The target was the energy transducer TonB.

Target sequence: MPAGKIKLVETSEPEVEEEVASIREVTVPKRKISLSTSKSKKTESKPLISLSGPLAKRKIVKKYSPRYPAWALREGAEGTVSLKFWVSTDGHVKSNIVILKSSGYPELDRAAINALKMWIFEPGSKEEWGILTVIFQLI

Starting binder sequence: SVRARLEAKMRLYLERGKAVTTEDELDALLDDMMMAYMNLMDEFEQENPEETGASYQMMREMYDLMDEAYEYIYREFKRR

Predicted starting complex, target first:
């Protein structure tokens, strides 16, 4: 009994080209927005900061905390940014700061970078590098 | 100069802060002020690529101008 195997030709559906038209503005209110917060007062919050790498042993003369942007406090945005940076022999943070890990929010990343640029370390015998980790979280 | 433009901008935000009456308005004003500060700082760095001790000192002076305006606007709103 030869079982003719006429396998399904799952008709390949030409893929849907339709996605193209999904531009129409859907004004039909279809979303449910869950807004509920009984706490009306914002909590002031400062990011947590830690330093690692060779620079962790070098004394810090002045450090600056990034400001938590007001919209981020209001929207509950959180994230962790890691920055690699170099300090000159004079103790200044050089402009070539590199984002190793983004917080997921460019504005939080920028806030961390702008604060780090202002830091002052004690002078040293050579340029050294460090990693600054800034944790934006709401308490 | 960029520093003088920052000072003028901060004075403008100080004046606008007097008219703020809601926390939403305060938040929008402070976020806008911080964006203006960061943009001017980027411009200063582009104009001063040598990264001298004097340029670092100017950057800190610009930060101090912004920080003082920020704290003043925030405290005055909370006091009302």
């Amino acid at each position: 009994m030869p079982a003719g195997k006429i396998k399904l030709v799952e008709t390949s559906e030409p893929e849907v080209e339709e996605e193209v038209a999904s531009i129409r503005e859907v004004t039909v209110p279809k979303r449910k927005i869950s807004l509920s917060t009984s706490k009306s007062k914002k909590t002031e919050s400062k990011p947590l900061i830690s330093l690692s790498g060779p620079l962790a042993k070098r004394k810090i003369v002045k450090k600056y905390s990034p400001r938590y942007p007001a919209w981020a406090l209001r929207e509950g945005a959180e994230g962790t940014v890691s920055l690699k940076f170099w300090v000159s022999t004079d103790g200044h943070v050089k402009s070539n700061i590199v984002i190793l890990k983004s917080s997921g929010y460019p504005e939080l990343d920028r806030a961390a970078i702008n604060a780090l640029k202002m830091w002052i370390f004690e002078p040293g015998s050579k340029e050294e590098w460090g990693i600054l980790t800034v944790i934006f979280q709401l308490i | 100069s960029v520093r003088a433009r920052l000072e003028a901008k901060m004075r403008l935000y100080l004046e606008r802060g007097k008219a703020v009456t809601t926390e939403d308005e305060l938040d929008a004003l402070l976020d806008d002020m911080m964006m203006a500060y960061m943009n001017l700082m980027d411009e200063f760095e582009q104009e001063n690529p040598e990264e001298t001790g004097a340029s670092y000192q100017m950057m800190r002076e610009m930060y101090d101008l912004m920080d003082e305006a920020y704290e003043y606007i925030y405290r005055e709103f909370k006091r009302r």

Nothing was measured experimentally; all structures and binding effects are computational predictions.

## Candidate 1

Changing binder glutamate 45 to histidine and tyrosine 63 to phenylalanine gave a large predicted loss against the parent, the best design so far. In helix 2, Glu45 had formed a salt bridge with target Lys117, while Tyr63 in helix 3 lay against target Tyr64 and Met118. The candidate could not be placed reliably, perhaps for want of the charge or the hydroxyl.

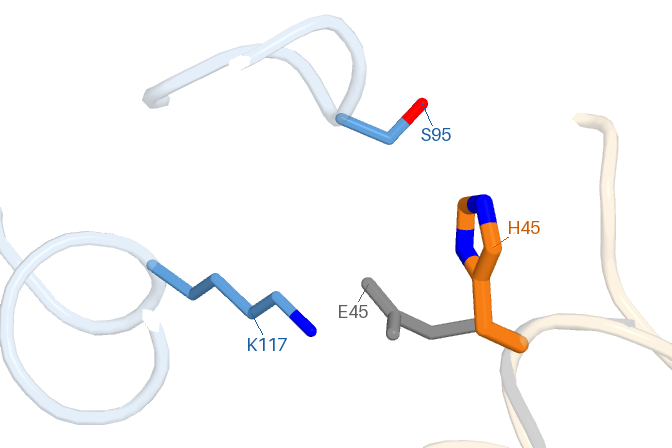
Binder glutamate 45 to histidine near target Ser95 and Lys117, with the old side chain gray, the new one orange and target residues blue. In every panel, a dashed line is a polar contact in that particular model; the description keeps to bonds found in a majority of the models.

## Candidate 2

With methionine 38 to glutamine, methionine 59 to glutamate and tyrosine 63 to isoleucine, predicted binding fell sharply. Met38 had rested against target Arg110 and Asn114, and Met59 against Lys117 and Met118. Polar replacements may have spoiled this packing, but no dependable pose emerged.

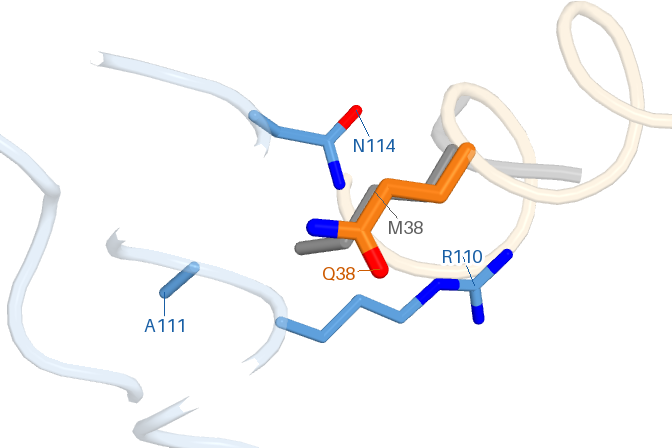
Methionine 38 to glutamine, with target Arg110, Ala111 and Asn114.

## Candidate 3

When introduced together, asparagine 39 to aspartate, glutamate 51 to arginine and methionine 66 to tyrosine improved predicted binding. Position 39 exchanged a hydrogen bond to target Arg110 for a salt bridge, a plausible benefit. In the loop, Arg51 hydrogen-bonded to the target's Val93 backbone instead of Ser95, while position 66 still only grazed Arg67. The binder shifted, costing its Arg60 two hydrogen bonds. This candidate became the parent.

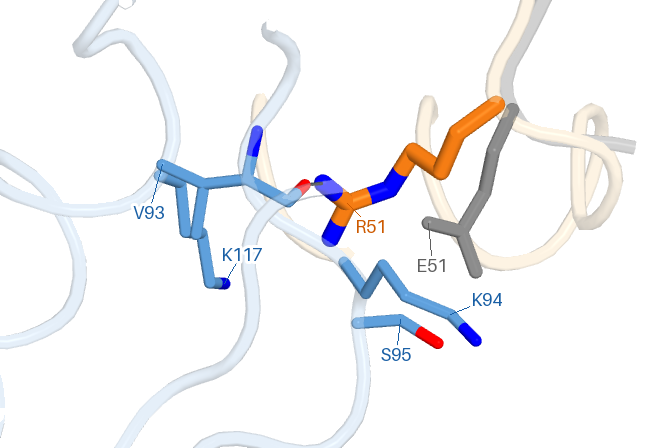
Glutamate 51 to arginine, with target Val93, Lys94, Ser95 and Lys117.

## Candidate 4

The candidate carrying glutamate 45 to leucine and methionine 59 to isoleucine was predicted to bind far more weakly than the parent. Both original residues had contacted target Lys117. Leucine cannot form a salt bridge, and branched isoleucine may fit less easily than flexible methionine, though the pose was too uncertain to tell.

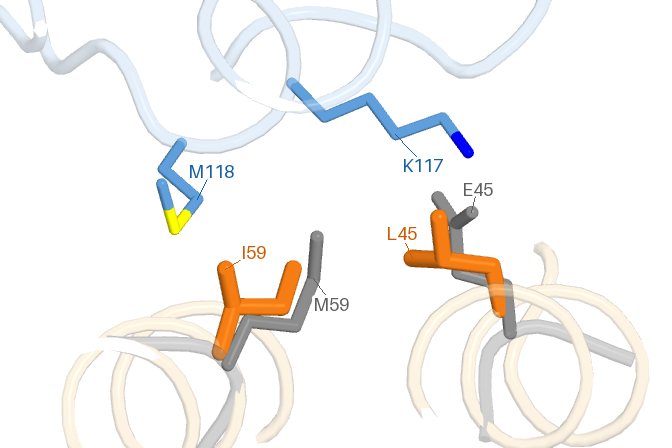
Methionine 59 to isoleucine and glutamate 45 to leucine, with target Lys117 and Met118.

## Candidate 5

For glutamate 23 to tyrosine, methionine 38 to tyrosine and tyrosine 56 to glutamate, the predicted verdict was neutral. Position 23 lost a salt bridge with target Lys41. Tyr38 added contact with target Ala111, while Glu56 kept His92 and traded Val93 for Ile120. Gains and losses may have cancelled, and the parent was retained.

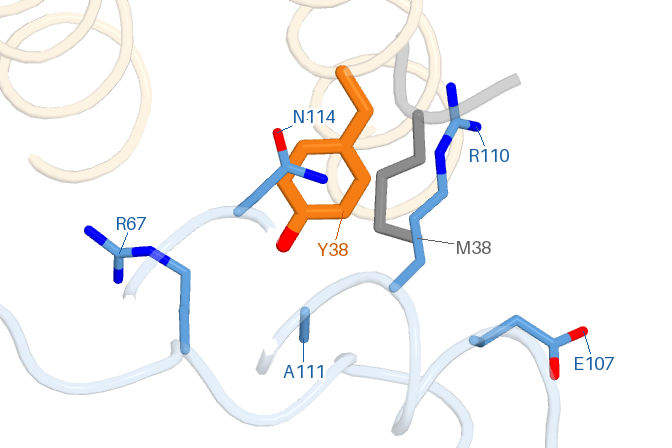
Methionine 38 to tyrosine, with target Arg110, Ala111 and Asn114.

## Candidate 6

With methionine 34 to glutamine, tyrosine 56 to valine and aspartate 67 to glutamate, predicted binding stayed put, so the parent stood. Position 34 swapped packing against target Arg67, Pro69 and Ala111 for a hydrogen bond to the Arg67 backbone. The smaller Val56 touched only target His92, and Glu67 preserved the salt bridge to target Arg67.

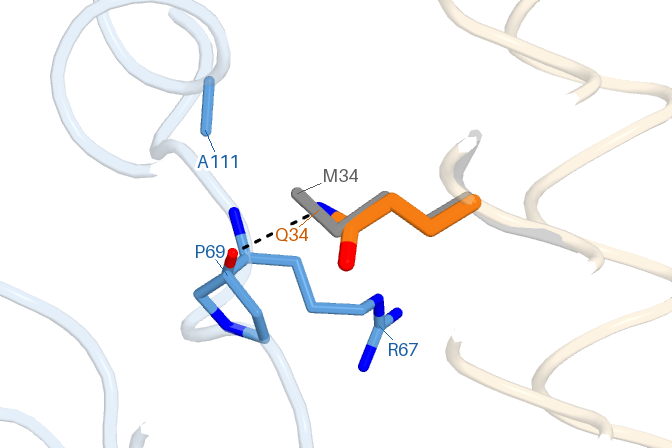
Methionine 34 to glutamine, with target Arg67, Pro69 and Ala111.

## Candidate 7

In this binder, aspartate 27 to glutamate and tyrosine 63 to leucine severely impaired predicted binding, leaving no trustworthy pose. Asp27 had touched target Ala70 and paired with Arg74. Since glutamate kept the charge, suspicion fell on removing the Tyr63 ring from target Tyr64 and Met118.

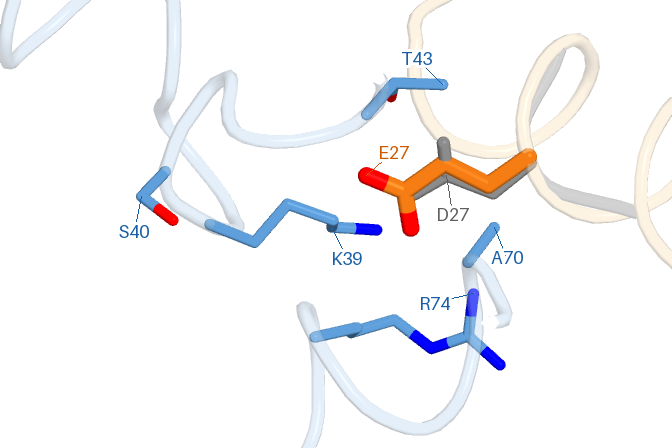
Aspartate 27 to glutamate, with target Ala70 and Arg74.

## Candidate 8

The binder with aspartate 42 to asparagine and tyrosine 66 to aspartate was expected to bind much more weakly than the parent. Its placement was unresolved. Asp42 had formed salt bridges with both target Arg110 and Lys117, whereas Tyr66 was peripheral, so neutralizing position 42 seemed the likelier cause.

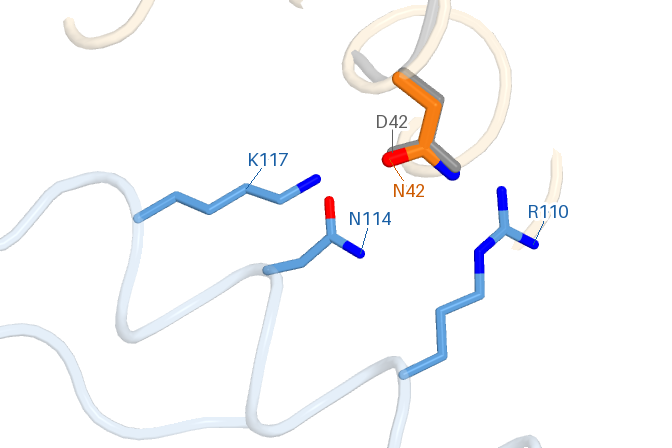
Aspartate 42 to asparagine, with target Arg110, Asn114 and Lys117.

## Candidate 9

Combining leucine 26 to valine, tyrosine 63 to asparagine and aspartate 67 to tyrosine produced a large predicted loss. Leu26 had only brushed target Lys41, but the other changes removed the ring beside target Tyr64 and an acid paired with Arg67. Either could explain why no reliable pose was found.

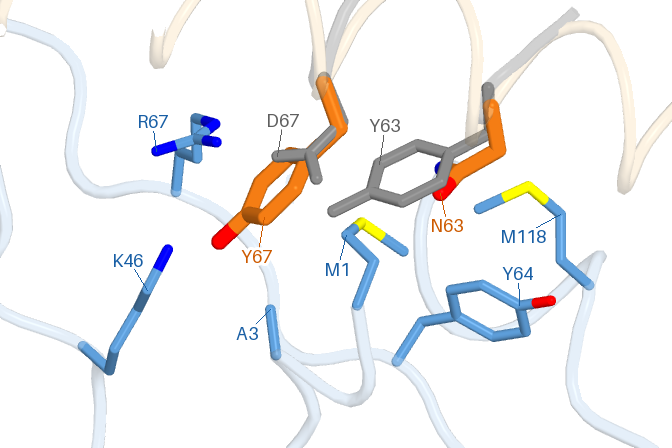
Aspartate 67 to tyrosine and tyrosine 63 to asparagine, with target Tyr64, Arg67 and Met118.

## Candidate 10

With tyrosine 37 to isoleucine and tyrosine 70 to aspartate, predicted binding dropped steeply. Asp70 kept contact with target Arg67 and added a salt bridge, while position 37 lost its faint contact with Met118. The binder shifted, and its Met34 left target Arg67 and Ala111. The new charge pair apparently could not compensate for losing the rings.

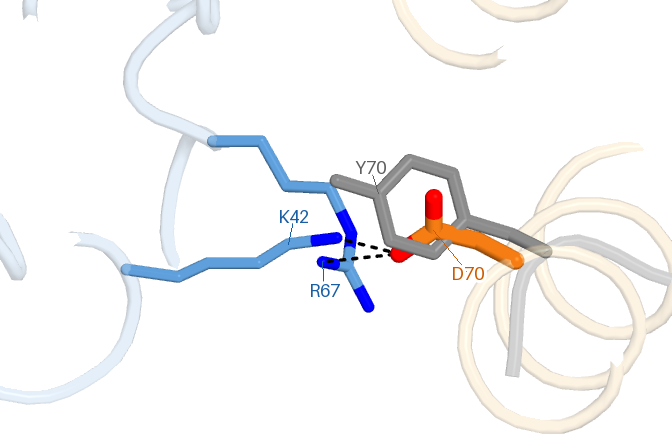
Tyrosine 70 to aspartate, with target Lys42 and Arg67.

## Candidate 11

Together, methionine 38 to phenylalanine and glutamate 45 to aspartate improved predicted binding. Phe38 gave up a backbone hydrogen bond to target Arg110 but covered Ala111 as well as Arg110 and Asn114, a patch that may suit a flat ring. The shorter Asp45 kept the salt bridge to target Lys117. As the pose adjusted, binder Tyr56 moved from target Val93 to Met118. Both changes passed into the new parent.

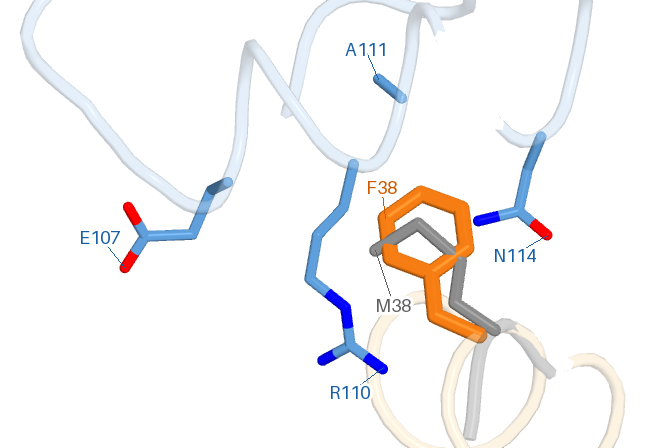
Methionine 38 to phenylalanine, with target Glu107, Arg110, Ala111 and Asn114.

## Candidate 12

The candidate with methionine 41 to aspartate, tyrosine 56 to leucine and alanine 69 to lysine was predicted to bind more weakly than the parent. Asp41 gained bonds to target Asn114 and Lys117, but binder Asp42 lost its bridge to that lysine, suggesting competition. Leu56 kept target His92 but lost Met118 and Ile120, and Lys69 made no lasting contact.

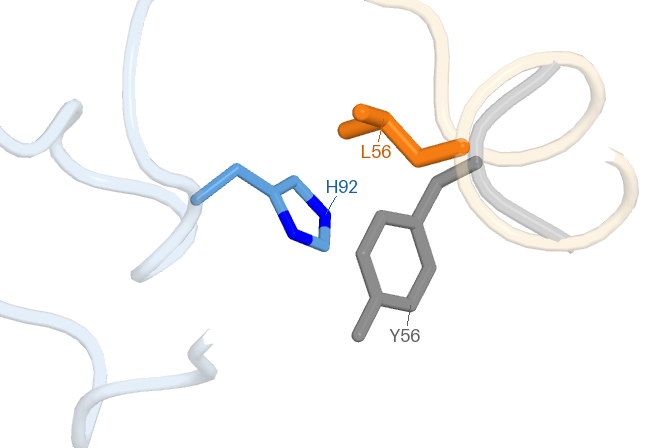
Tyrosine 56 to leucine, with target His92.

## Candidate 13

For aspartate 39 to proline and tyrosine 56 to phenylalanine, the predicted verdict was a large loss. Proline abolished the salt bridge to target Arg110 and may have distorted helix 2. Phe56 touched only target His92, but valine had been tolerated with that same lone contact, making proline the stronger suspect.

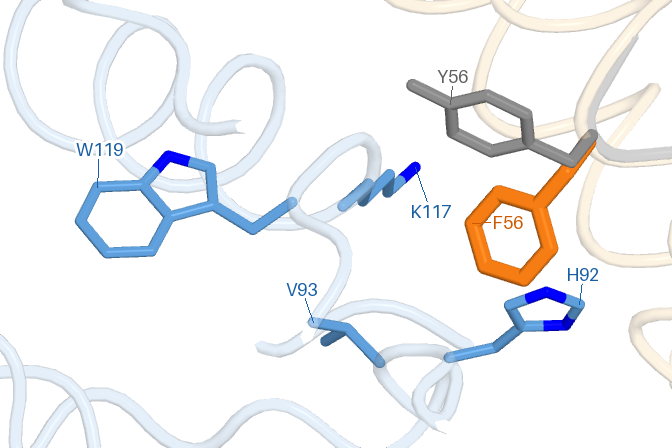
Tyrosine 56 to phenylalanine, with target His92, Val93, Lys117 and Trp119.

## Candidate 14

With alanine 8 to isoleucine, aspartate 39 to tyrosine and glutamate 61 to lysine, predicted binding went far down. Positions 8 and 61 had no persistent target contact before or after. Tyr39 lost the pairing with target Arg110, and binder Met35 parted from Glu107, again suggesting that the acid at 39 mattered.

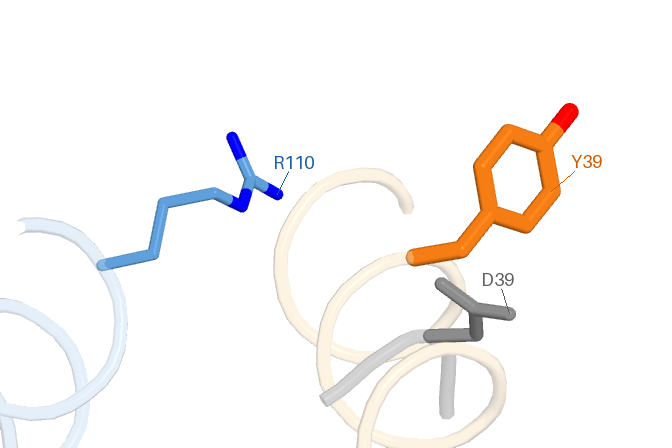
Aspartate 39 to tyrosine, with target Arg110.

## Candidate 15

Introducing aspartate 27 to isoleucine and tyrosine 56 to valine had little effect on predicted binding, and neither was kept. Ile27 replaced a salt bridge to target Arg74 with packing against Trp71 and Arg74, retaining Ala70. Val56 held target His92 and Ile120 but lost Met118. Nonpolar contact apparently could substitute for charge at 27.

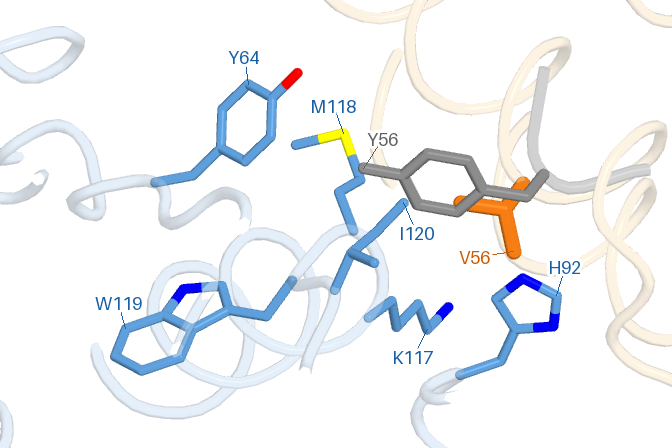
Tyrosine 56 to valine, with target His92, Met118 and Ile120.

## Candidate 16

The binder carrying leucine 65 to tyrosine and glutamate 68 to phenylalanine was predicted to bind about as strongly as the parent, which stayed. Neither helix 3 position engaged the target consistently before or after, so the rings probably had nothing to add.

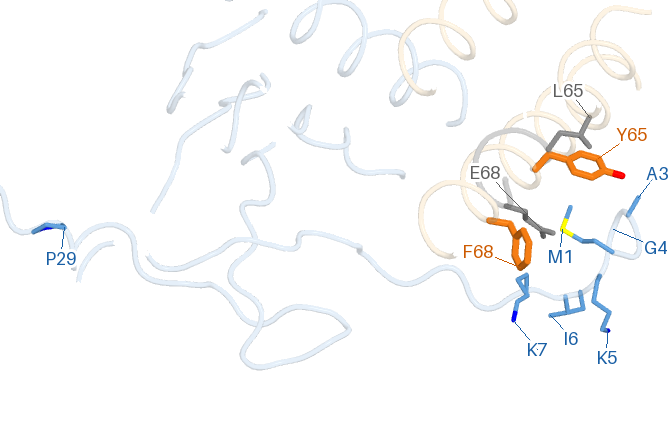
Glutamate 68 to phenylalanine and leucine 65 to tyrosine, with target Gly4, Lys5 and Ile6.

## Candidate 17

Changing arginine 60 to asparagine, glutamate 68 to aspartate and alanine 69 to aspartate gave a predicted loss. Asn60 still touched target Met118, and positions 68 and 69 remained uninvolved. Binder Tyr56 slipped from target Met118 back to Val93, but the contacts did not clearly explain the result.

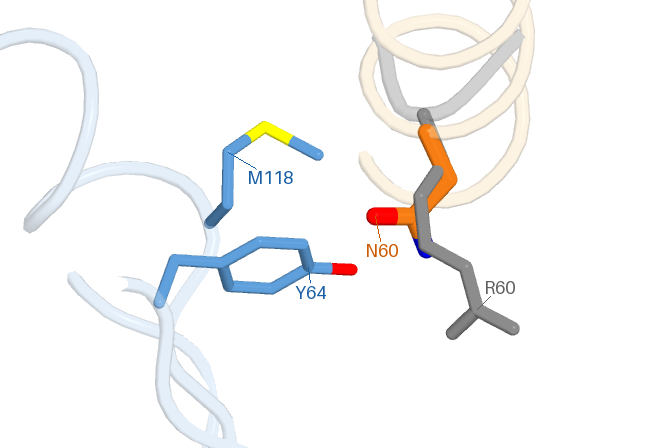
Arginine 60 to asparagine, with target Tyr64 and Met118.

## The resulting design

Candidate 11 was the best overall, with a confidently modelled interface and far better predicted binding than the start. It carried Phe38, Asp39, Asp45, Arg51 and Tyr66, none of them tested alone.

Final binder sequence: SVRARLEAKMRLYLERGKAVTTEDELDALLDDMMMAYFDLMDEFDQENPERTGASYQMMREMYDLYDEAYEYIYREFKRR

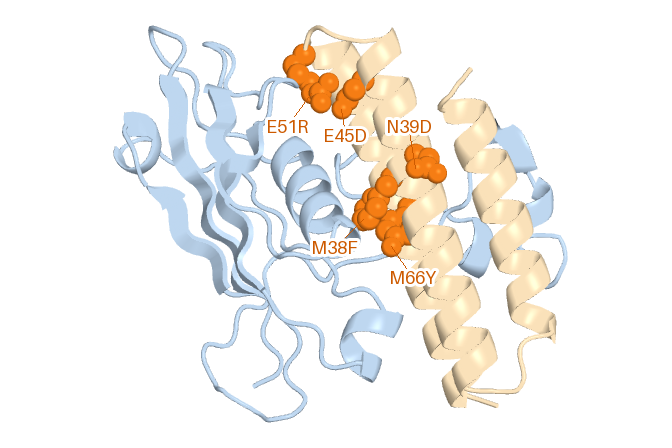
The final complex, with the target pale blue, the binder pale orange and side chains that differ from the start as orange spheres.

The predictions favored binder acids at 39, 42 and 45 facing target Arg110 and Lys117, with phenylalanine at 38 over Arg110, Ala111 and Asn114. They also favored keeping Met59 and Tyr63 against target Met118, and an acid at 67 and Tyr70 beside target Arg67. Binder Arg51 reached the target's Val93 backbone, while Asp31 and Glu71 held their contacts but were never varied.

Positions 27, 34 and 56 tolerated some replacements, and rings at 65 and 68 offered no predicted advantage. The changes to avoid were removing the acids at 39, 42 or 45, placing proline within helix 2, and replacing Met59 or Tyr63. Each accompanied large predicted losses, although always alongside other changes.